The starting design was a 120-residue nanobody (VHH) modelled against a DSBA-like thioredoxin domain-containing protein from Heyndrickxia. All structures and binding effects described here were predicted by computer, and none was measured in a laboratory.

Target sequence: MKIELWSDFSSADSYLAFVRLGEALEQFGHRESIQLEFRSFMKNPEKEVHIEGSHKLLHFAKQHGKQSFIAKALFEMYARQPSPGKGDLLQAAQMAGLDKGKAEQAIVTDVYLEHIKKDQAEVDLLGADFAPFMVINRKYAISGARPVDFIVRSMHEAWREETYVAAI

Starting design: QLQLVETGGGLVKPGGSLRLSCVVSGFIFYNFYYAWVRQAPGKELEWVSDINWGGGSAYYADSVKGRFTISTDNAKNTLYLQMSSLKPEDTAVYYCARGRSDTRGDYGYWGQGTQVTVSS

Predicted structure:
């Protein structure tokens, strides 16, 4: 089962959705069968100049299997301070075991800018103006920070559908 | 990517039945409302029914209560309108629509419509 979360690290609702997704994963079970991916959403990038570097780091971390660690670190960092600097981002990368030099290049260059734009373009085509979004199996979308029991029910429905197809 | 495609319209006698289908491409929003809206010749748009896709809460206009049933099928990505006891007053183009948000009544995404004609 594939779950994708479009989120923005400076958004309180995105952080709430991240926490609730974590709780839903614990309640659902089958964690080994769940592929989790974090997608970028930047509604007001002009107000959050440093937020772009955070999203670049998120995409870099994905390439090295550290995306969940970096997503957690970034959400917690923005909860403590409104505008983390490059040094804060590199410290998070080092704590995840990422190469500092390569992480710096990811943050300061535009290598991952198209990944961010692609994620944003998909949300815009759906006519959604708000983070967060959760997508299950590339089919079912949930907008906003919904209660844990709603997320768990949605996971069970998608799981039943997936296992039914496999049985036929 | 989002498309709403209505089918199942046609000519039917009074008292007859039809089932309209709306195939949804792109993402299905579990917490959004999907609607049927109709327009009779020379008339304004009239809301007929809506449903919250994931929650299954359905609402109906008074003119269709007890005769029409809205439903969803996740396996087919399809919204249905089962129409029965059809009247000449039900003659219209029927549109499928999706809300802009999780609130009812702000339908921003529309299909092309399907013609329903109730005539003897």

Numbering runs sequentially along each chain and follows no antibody scheme. The binder's CDR1 loop lay along a target strand, with backbone hydrogen bonds from I28 to target K139 and A141, and from Y30 to target A141. Binder F27 rested among target L126, V135, R138, K139 and A141, while F29 met target L126, F133 and A141. Binder Y30 covered target Y140, I142, F150 and S154, and binder N31 and F32 both touched target S143. Outside the loop, framework residues N74 and N77 hydrogen-bonded to target K139, and R98 in CDR3 to the backbone of target L126.

## Design 1: R100K

Swapping R100K in CDR3 left the score about level. The arginine had only grazed target G127, and the lysine only grazed target F130. Trading one positive side chain for another at the fringe probably changed little, and the starting design was kept.

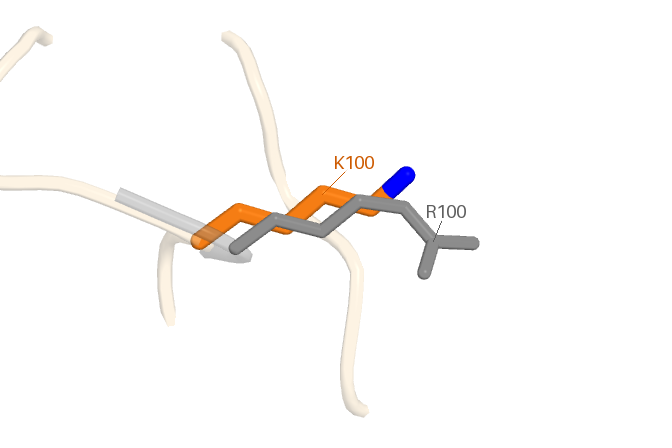
R100K, with the old side chain in gray and the new in orange; target residues, blue in the close-ups, are too distant to be drawn here. In every panel, a dashed line is a polar contact in that particular model; some don't hold up in repeat predictions, and the text doesn't count them.

## Design 2: N31Q

The CDR1 swap N31Q was inferior to the starting design by the score. Asparagine had rested on target S143 and hydrogen-bonded to its backbone, whereas the glutamine variant could not be placed reliably. Glutamine carries the same amide one carbon further out, which may overshoot that backbone partner.

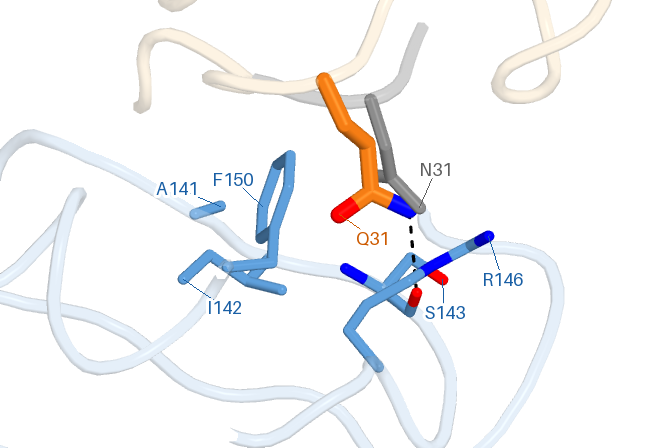
N31Q beside target A141, I142, S143, R146 and F150.

## Design 3: I28Y and R98M

Together, I28Y and R98M gave an inferior score. Binder I28 had paired with the target strand and leaned on target Y140, while R98 had bonded to the backbone of target L126. The variant's position was uncertain. Methionine cannot donate arginine's hydrogen bond, and tyrosine may crowd the strand, so either swap could have been responsible.

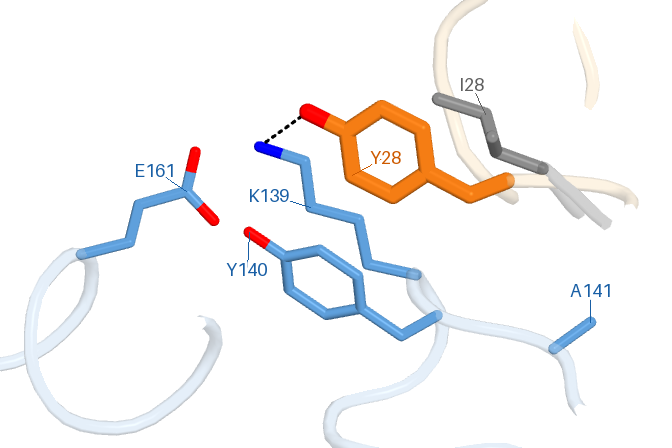
I28Y with target K139, Y140, A141 and E161.

## Design 4: F29M and F32L

By the score, F29M with F32L was inferior to the starting design. The first ring had lain against target L126, F133 and A141, and the second against target S143. No dependable placement emerged for the variant. Both replacements are hydrophobic, so side-chain shape may have mattered at one or both sites.

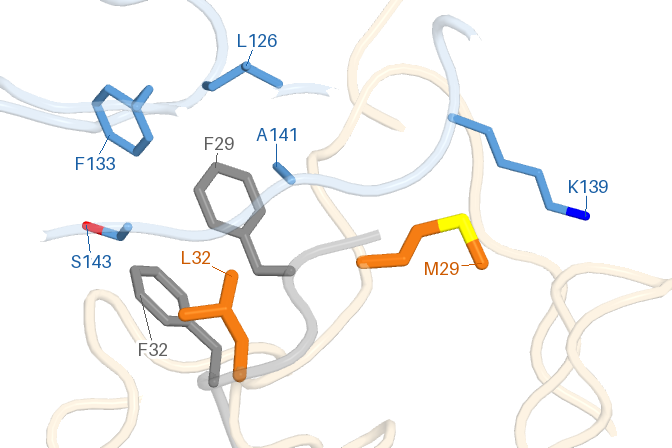
F29M and F32L laid onto the earlier design's pose, near target L126, F133, A141 and S143.

## Design 5: F29V

F29V alone scored on a par with the starting design and was not carried forward. Valine still touched target F133 and A141 but no longer reached L126. Binder N31 and N74 also lost packing, and N77 its hydrogen bond to target K139. These losses went unreflected in the outcome, which suggests that a ring at binder position 29 was not essential.

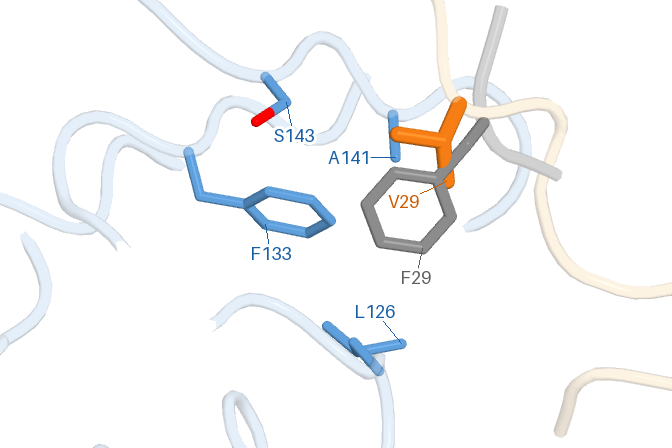
F29V among target L126, F133, A141 and S143.

## Design 6: F27M and R100K

Combining F27M with R100K produced a design superior by the score, and it became the best design so far. Methionine kept the ring's contacts with target L126, V135, R138, K139 and A141, and added Y140. Binder K100 had no lasting contact, and N31 lost its packing against target S143. Since R100K alone had been neutral, F27M probably supplied the gain, perhaps because a flexible chain fits this patch more closely than a rigid ring.

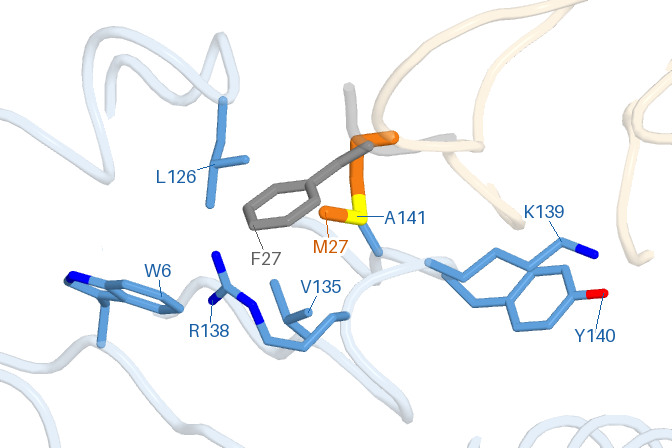
F27M with target L126, V135, R138, K139, Y140 and A141.

## Design 7: Y30G and F32G

With Y30G and F32G, the score was far inferior to that of design 6. The swaps removed the side chains that had covered target Y140, I142, F150, S154 and S143, and the prediction settled on no clear arrangement. Glycine offers almost no packing surface and loosens a loop, and both effects may have contributed.

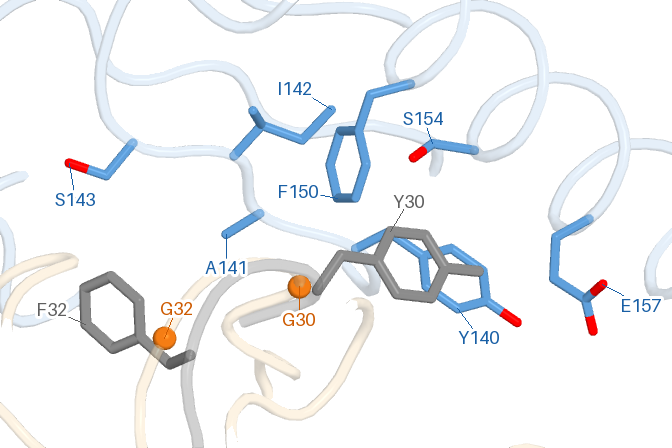
Y30G and F32G near target Y140, I142, S143, F150 and S154.

## Design 8: N31R and G54S

N31R plus the CDR2 swap G54S proved greatly inferior by the score. In design 6, binder N31 sat against target I142, R146 and F150 and bonded to the S143 backbone, while binder G54 only brushed target E157. The new contacts could not be established. An arginine might be repelled by target R146, though a cost from the serine cannot be excluded.

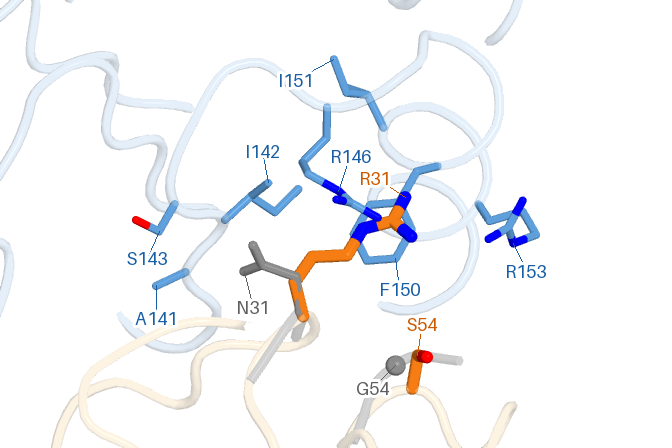
N31R and G54S laid onto the earlier design's pose, with target I142, S143, R146, F150 and R153.

## Design 9: I28W and F29L

The pair I28W and F29L was far inferior in score to the best design so far. Binder I28 had paired with target K139 and A141, and binder F29 had rested on target F133 and A141. The variant had no trustworthy placement. Valine had been tolerated at position 29, so suspicion falls more on the bulky tryptophan, but neither swap was tested alone.

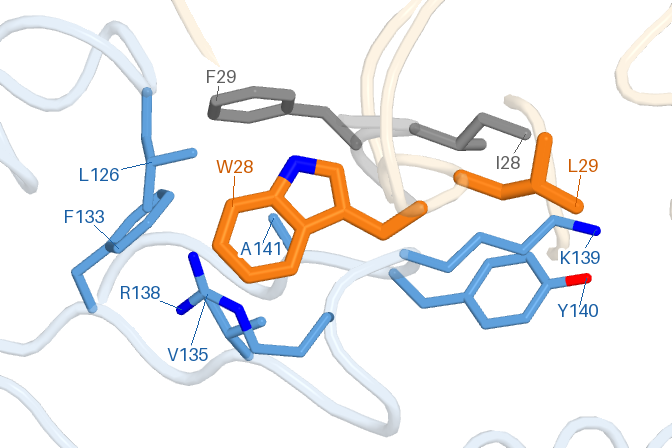
I28W and F29L laid onto the earlier design's pose, with target L126, F133, K139, Y140 and A141.

## Design 10: M27F and I28V

Making the reversion M27F along with I28V gave a design inferior to design 6 by the score. The contacts of both positions around target K139, Y140 and A141 could no longer be modelled with confidence. Losing methionine probably undid the earlier gain. Valine may also have cost something, since design 1 differed only in having I28 and could still be placed.

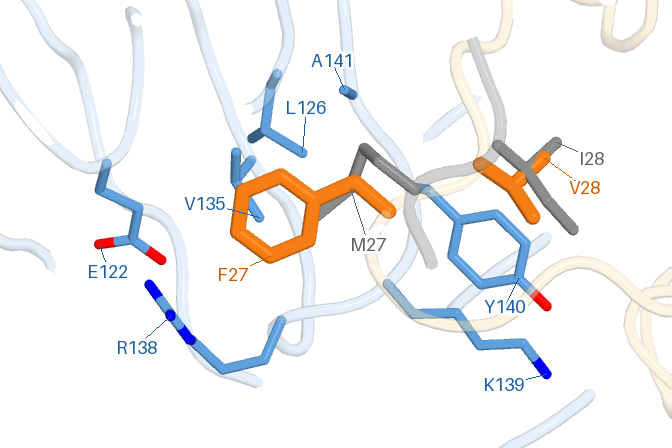
M27F and I28V beside target L126, V135, R138, K139, Y140 and A141.

## Design 11: F32Y and G55S

F32Y and the CDR2 swap G55S were jointly superior by the score, and both were carried forward. Tyrosine stayed against target S143 and added a hydrogen bond to it. Serine lightly touched target F150, where glycine had made no consistent contact. Binder F29 and N74 gained packing with target G127 and E157 respectively, while binder Y30 lost target I142. The new hydrogen bond is a plausible cause, although the swaps were not separated.

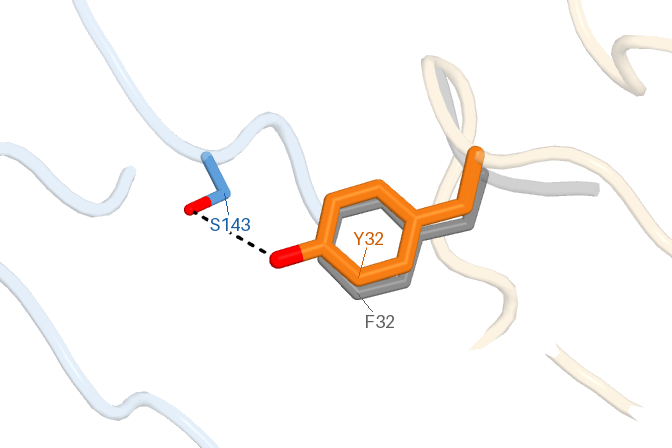
F32Y next to target S143.

## Design 12: S101W

The score for S101W in CDR3 was far inferior to that of design 11. Serine had made no regular contact, whereas tryptophan pressed against target S143 and the binder sat differently. The large ring may have competed with CDR1 for that spot, gaining a contact at the expense of the overall arrangement.

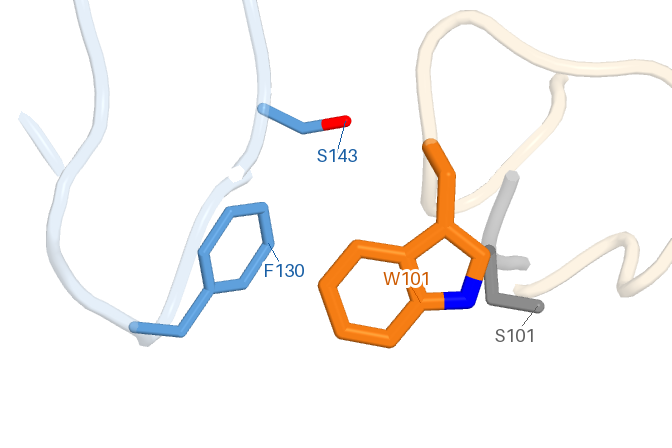
S101W with target F130 and S143.

## Design 13: Y30L

Y30L was far superior by the score and became the best design so far. Leucine kept the backbone bond to target A141 and the packing with Y140 and F150, and touched target I142 in place of S154. Binder M27 regained target Y140 and binder F29 reached target S143, while binder N74 lost its hydrogen bond and packing with target E157. A compact, nonpolar side chain probably suits this hydrophobic patch between strand and helix better than the longer, hydroxyl-tipped tyrosine.

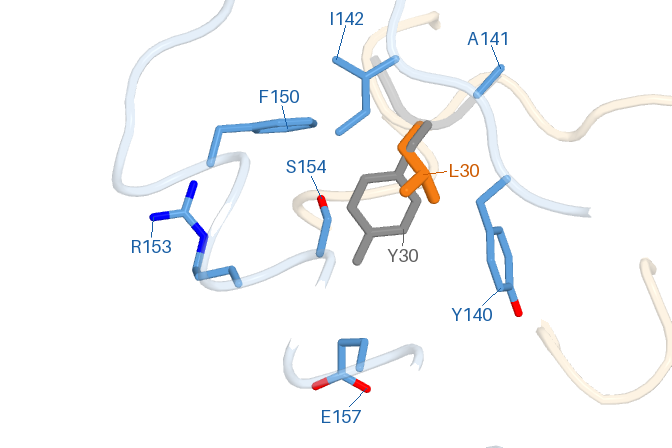
Y30L among target Y140, A141, I142, F150 and S154.

## Design 14: I28V and L30Q

Against design 13, I28V with L30Q was much inferior by the score. Both positions kept their backbone bonds and packing partners, so their own contacts do not explain the drop. Elsewhere, the shifts at binder M27, F29 and N74 that had accompanied Y30L were reversed. A polar amide against target Y140, I142 and F150 is likely unfavorable, but valine may share the responsibility.

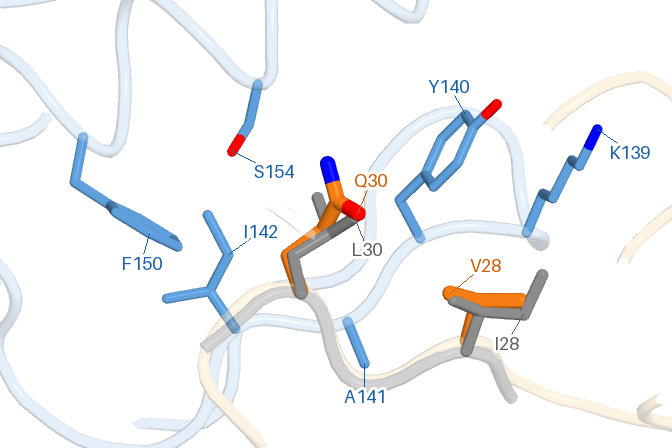
I28V and L30Q with target K139, Y140, A141, I142 and F150.

## Design 15: I28Q and F29W

Swapping in I28Q and F29W led to a far inferior score. Glutamine preserved the strand pairing, and tryptophan added target A128 to the phenylalanine's partners. At target S143, binder N31 gained packing but binder Y32 lost its hydrogen bond. The larger ring may have nudged the loop, or glutamine may support a strand less well than the beta-branched isoleucine.

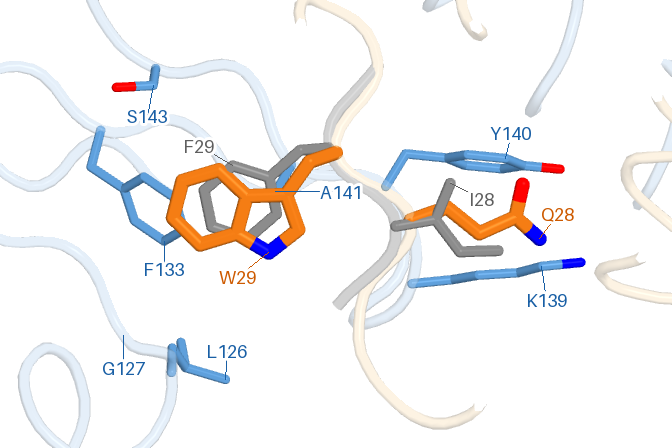
I28Q and F29W near target G127, F133, K139, Y140, A141 and S143.

## Design 16: N31L and Y32T

The design carrying N31L and Y32T was inferior in score by a wide margin. Leucine still touched target R146 and F150 but lost I142 and the bond to the S143 backbone. Threonine made no stable contact, and binder F29 also came away from target S143. Losing the hydrogen bonds to that serine is the likely reason, with each swap's share unknown.

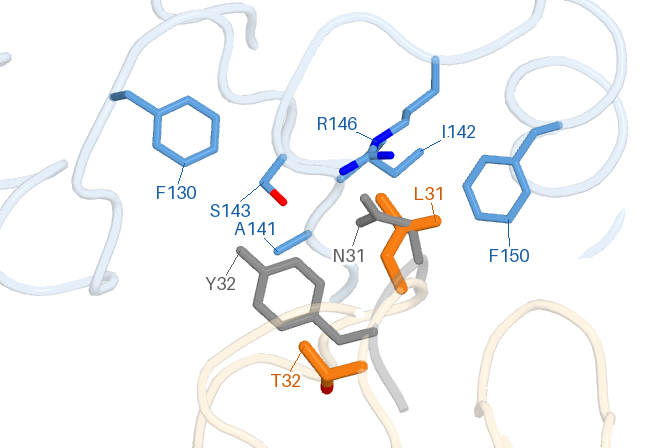
N31L and Y32T beside target I142, S143, R146 and F150.

## Design 17: S55A and D102R

S55A with D102R came out inferior to design 13 by the score. Alanine, like serine, only skimmed target F150, and it also brushed target R153. In CDR3, D102 had formed a salt bridge with target R146, whereas arginine found no steady partner. The charge reversal seems the likelier cause, and a new salt bridge from binder K100 to target D129 evidently did not compensate.

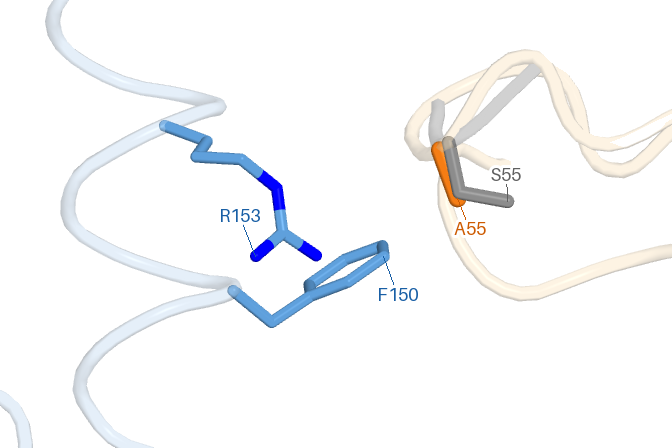
S55A with target F150 and R153.

## The final design

Design 13 was the best overall, far superior to the start by the score and with a confidently predicted interface. It carried F27M, Y30L, F32Y, G55S and R100K.

Final sequence: QLQLVETGGGLVKPGGSLRLSCVVSGMIFLNYYYAWVRQAPGKELEWVSDINWGSGSAYYADSVKGRFTISTDNAKNTLYLQMSSLKPEDTAVYYCARGKSDTRGDYGYWGQGTQVTVSS

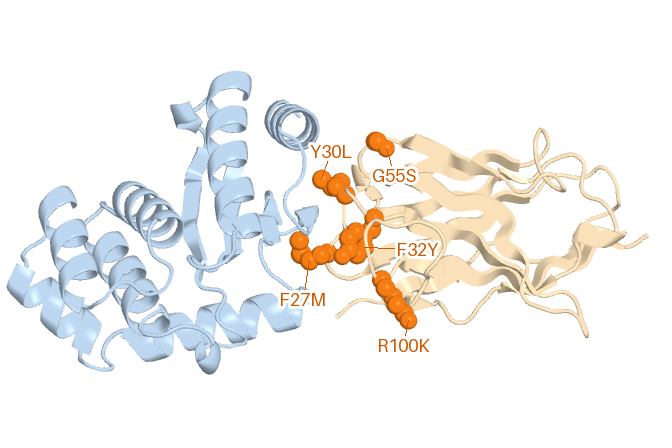
The whole final complex, with the target in pale blue, the binder in pale orange and the side chains that differ from the start as orange spheres.

## What this target wants from a binder

The predictions favor a CDR1 whose backbone, at positions 28 and 30, pairs with target K139 and A141, with moderately sized hydrophobic side chains along it. The clearest preference is for leucine at binder position 30, against target Y140, I142 and F150, followed by methionine at 27, against target L126 and V135. Isoleucine is the safest choice at binder position 28, although its replacements always came with another swap. At 29, phenylalanine served and valine was tolerated.

Beyond that stretch, the favored contacts are polar: binder N31 and Y32 hydrogen-bonding to target S143, binder N74 and N77 to target K139, and an acidic binder residue at 102 facing target R146. The predictions argue against lengthening binder N31 or putting tryptophan at 101. With less certainty, because the swaps came in pairs, they also disfavor glycine or glutamine at 30, loss of the ring at 32, large aromatics at 28, tryptophan at 29, and positive charge near target R146.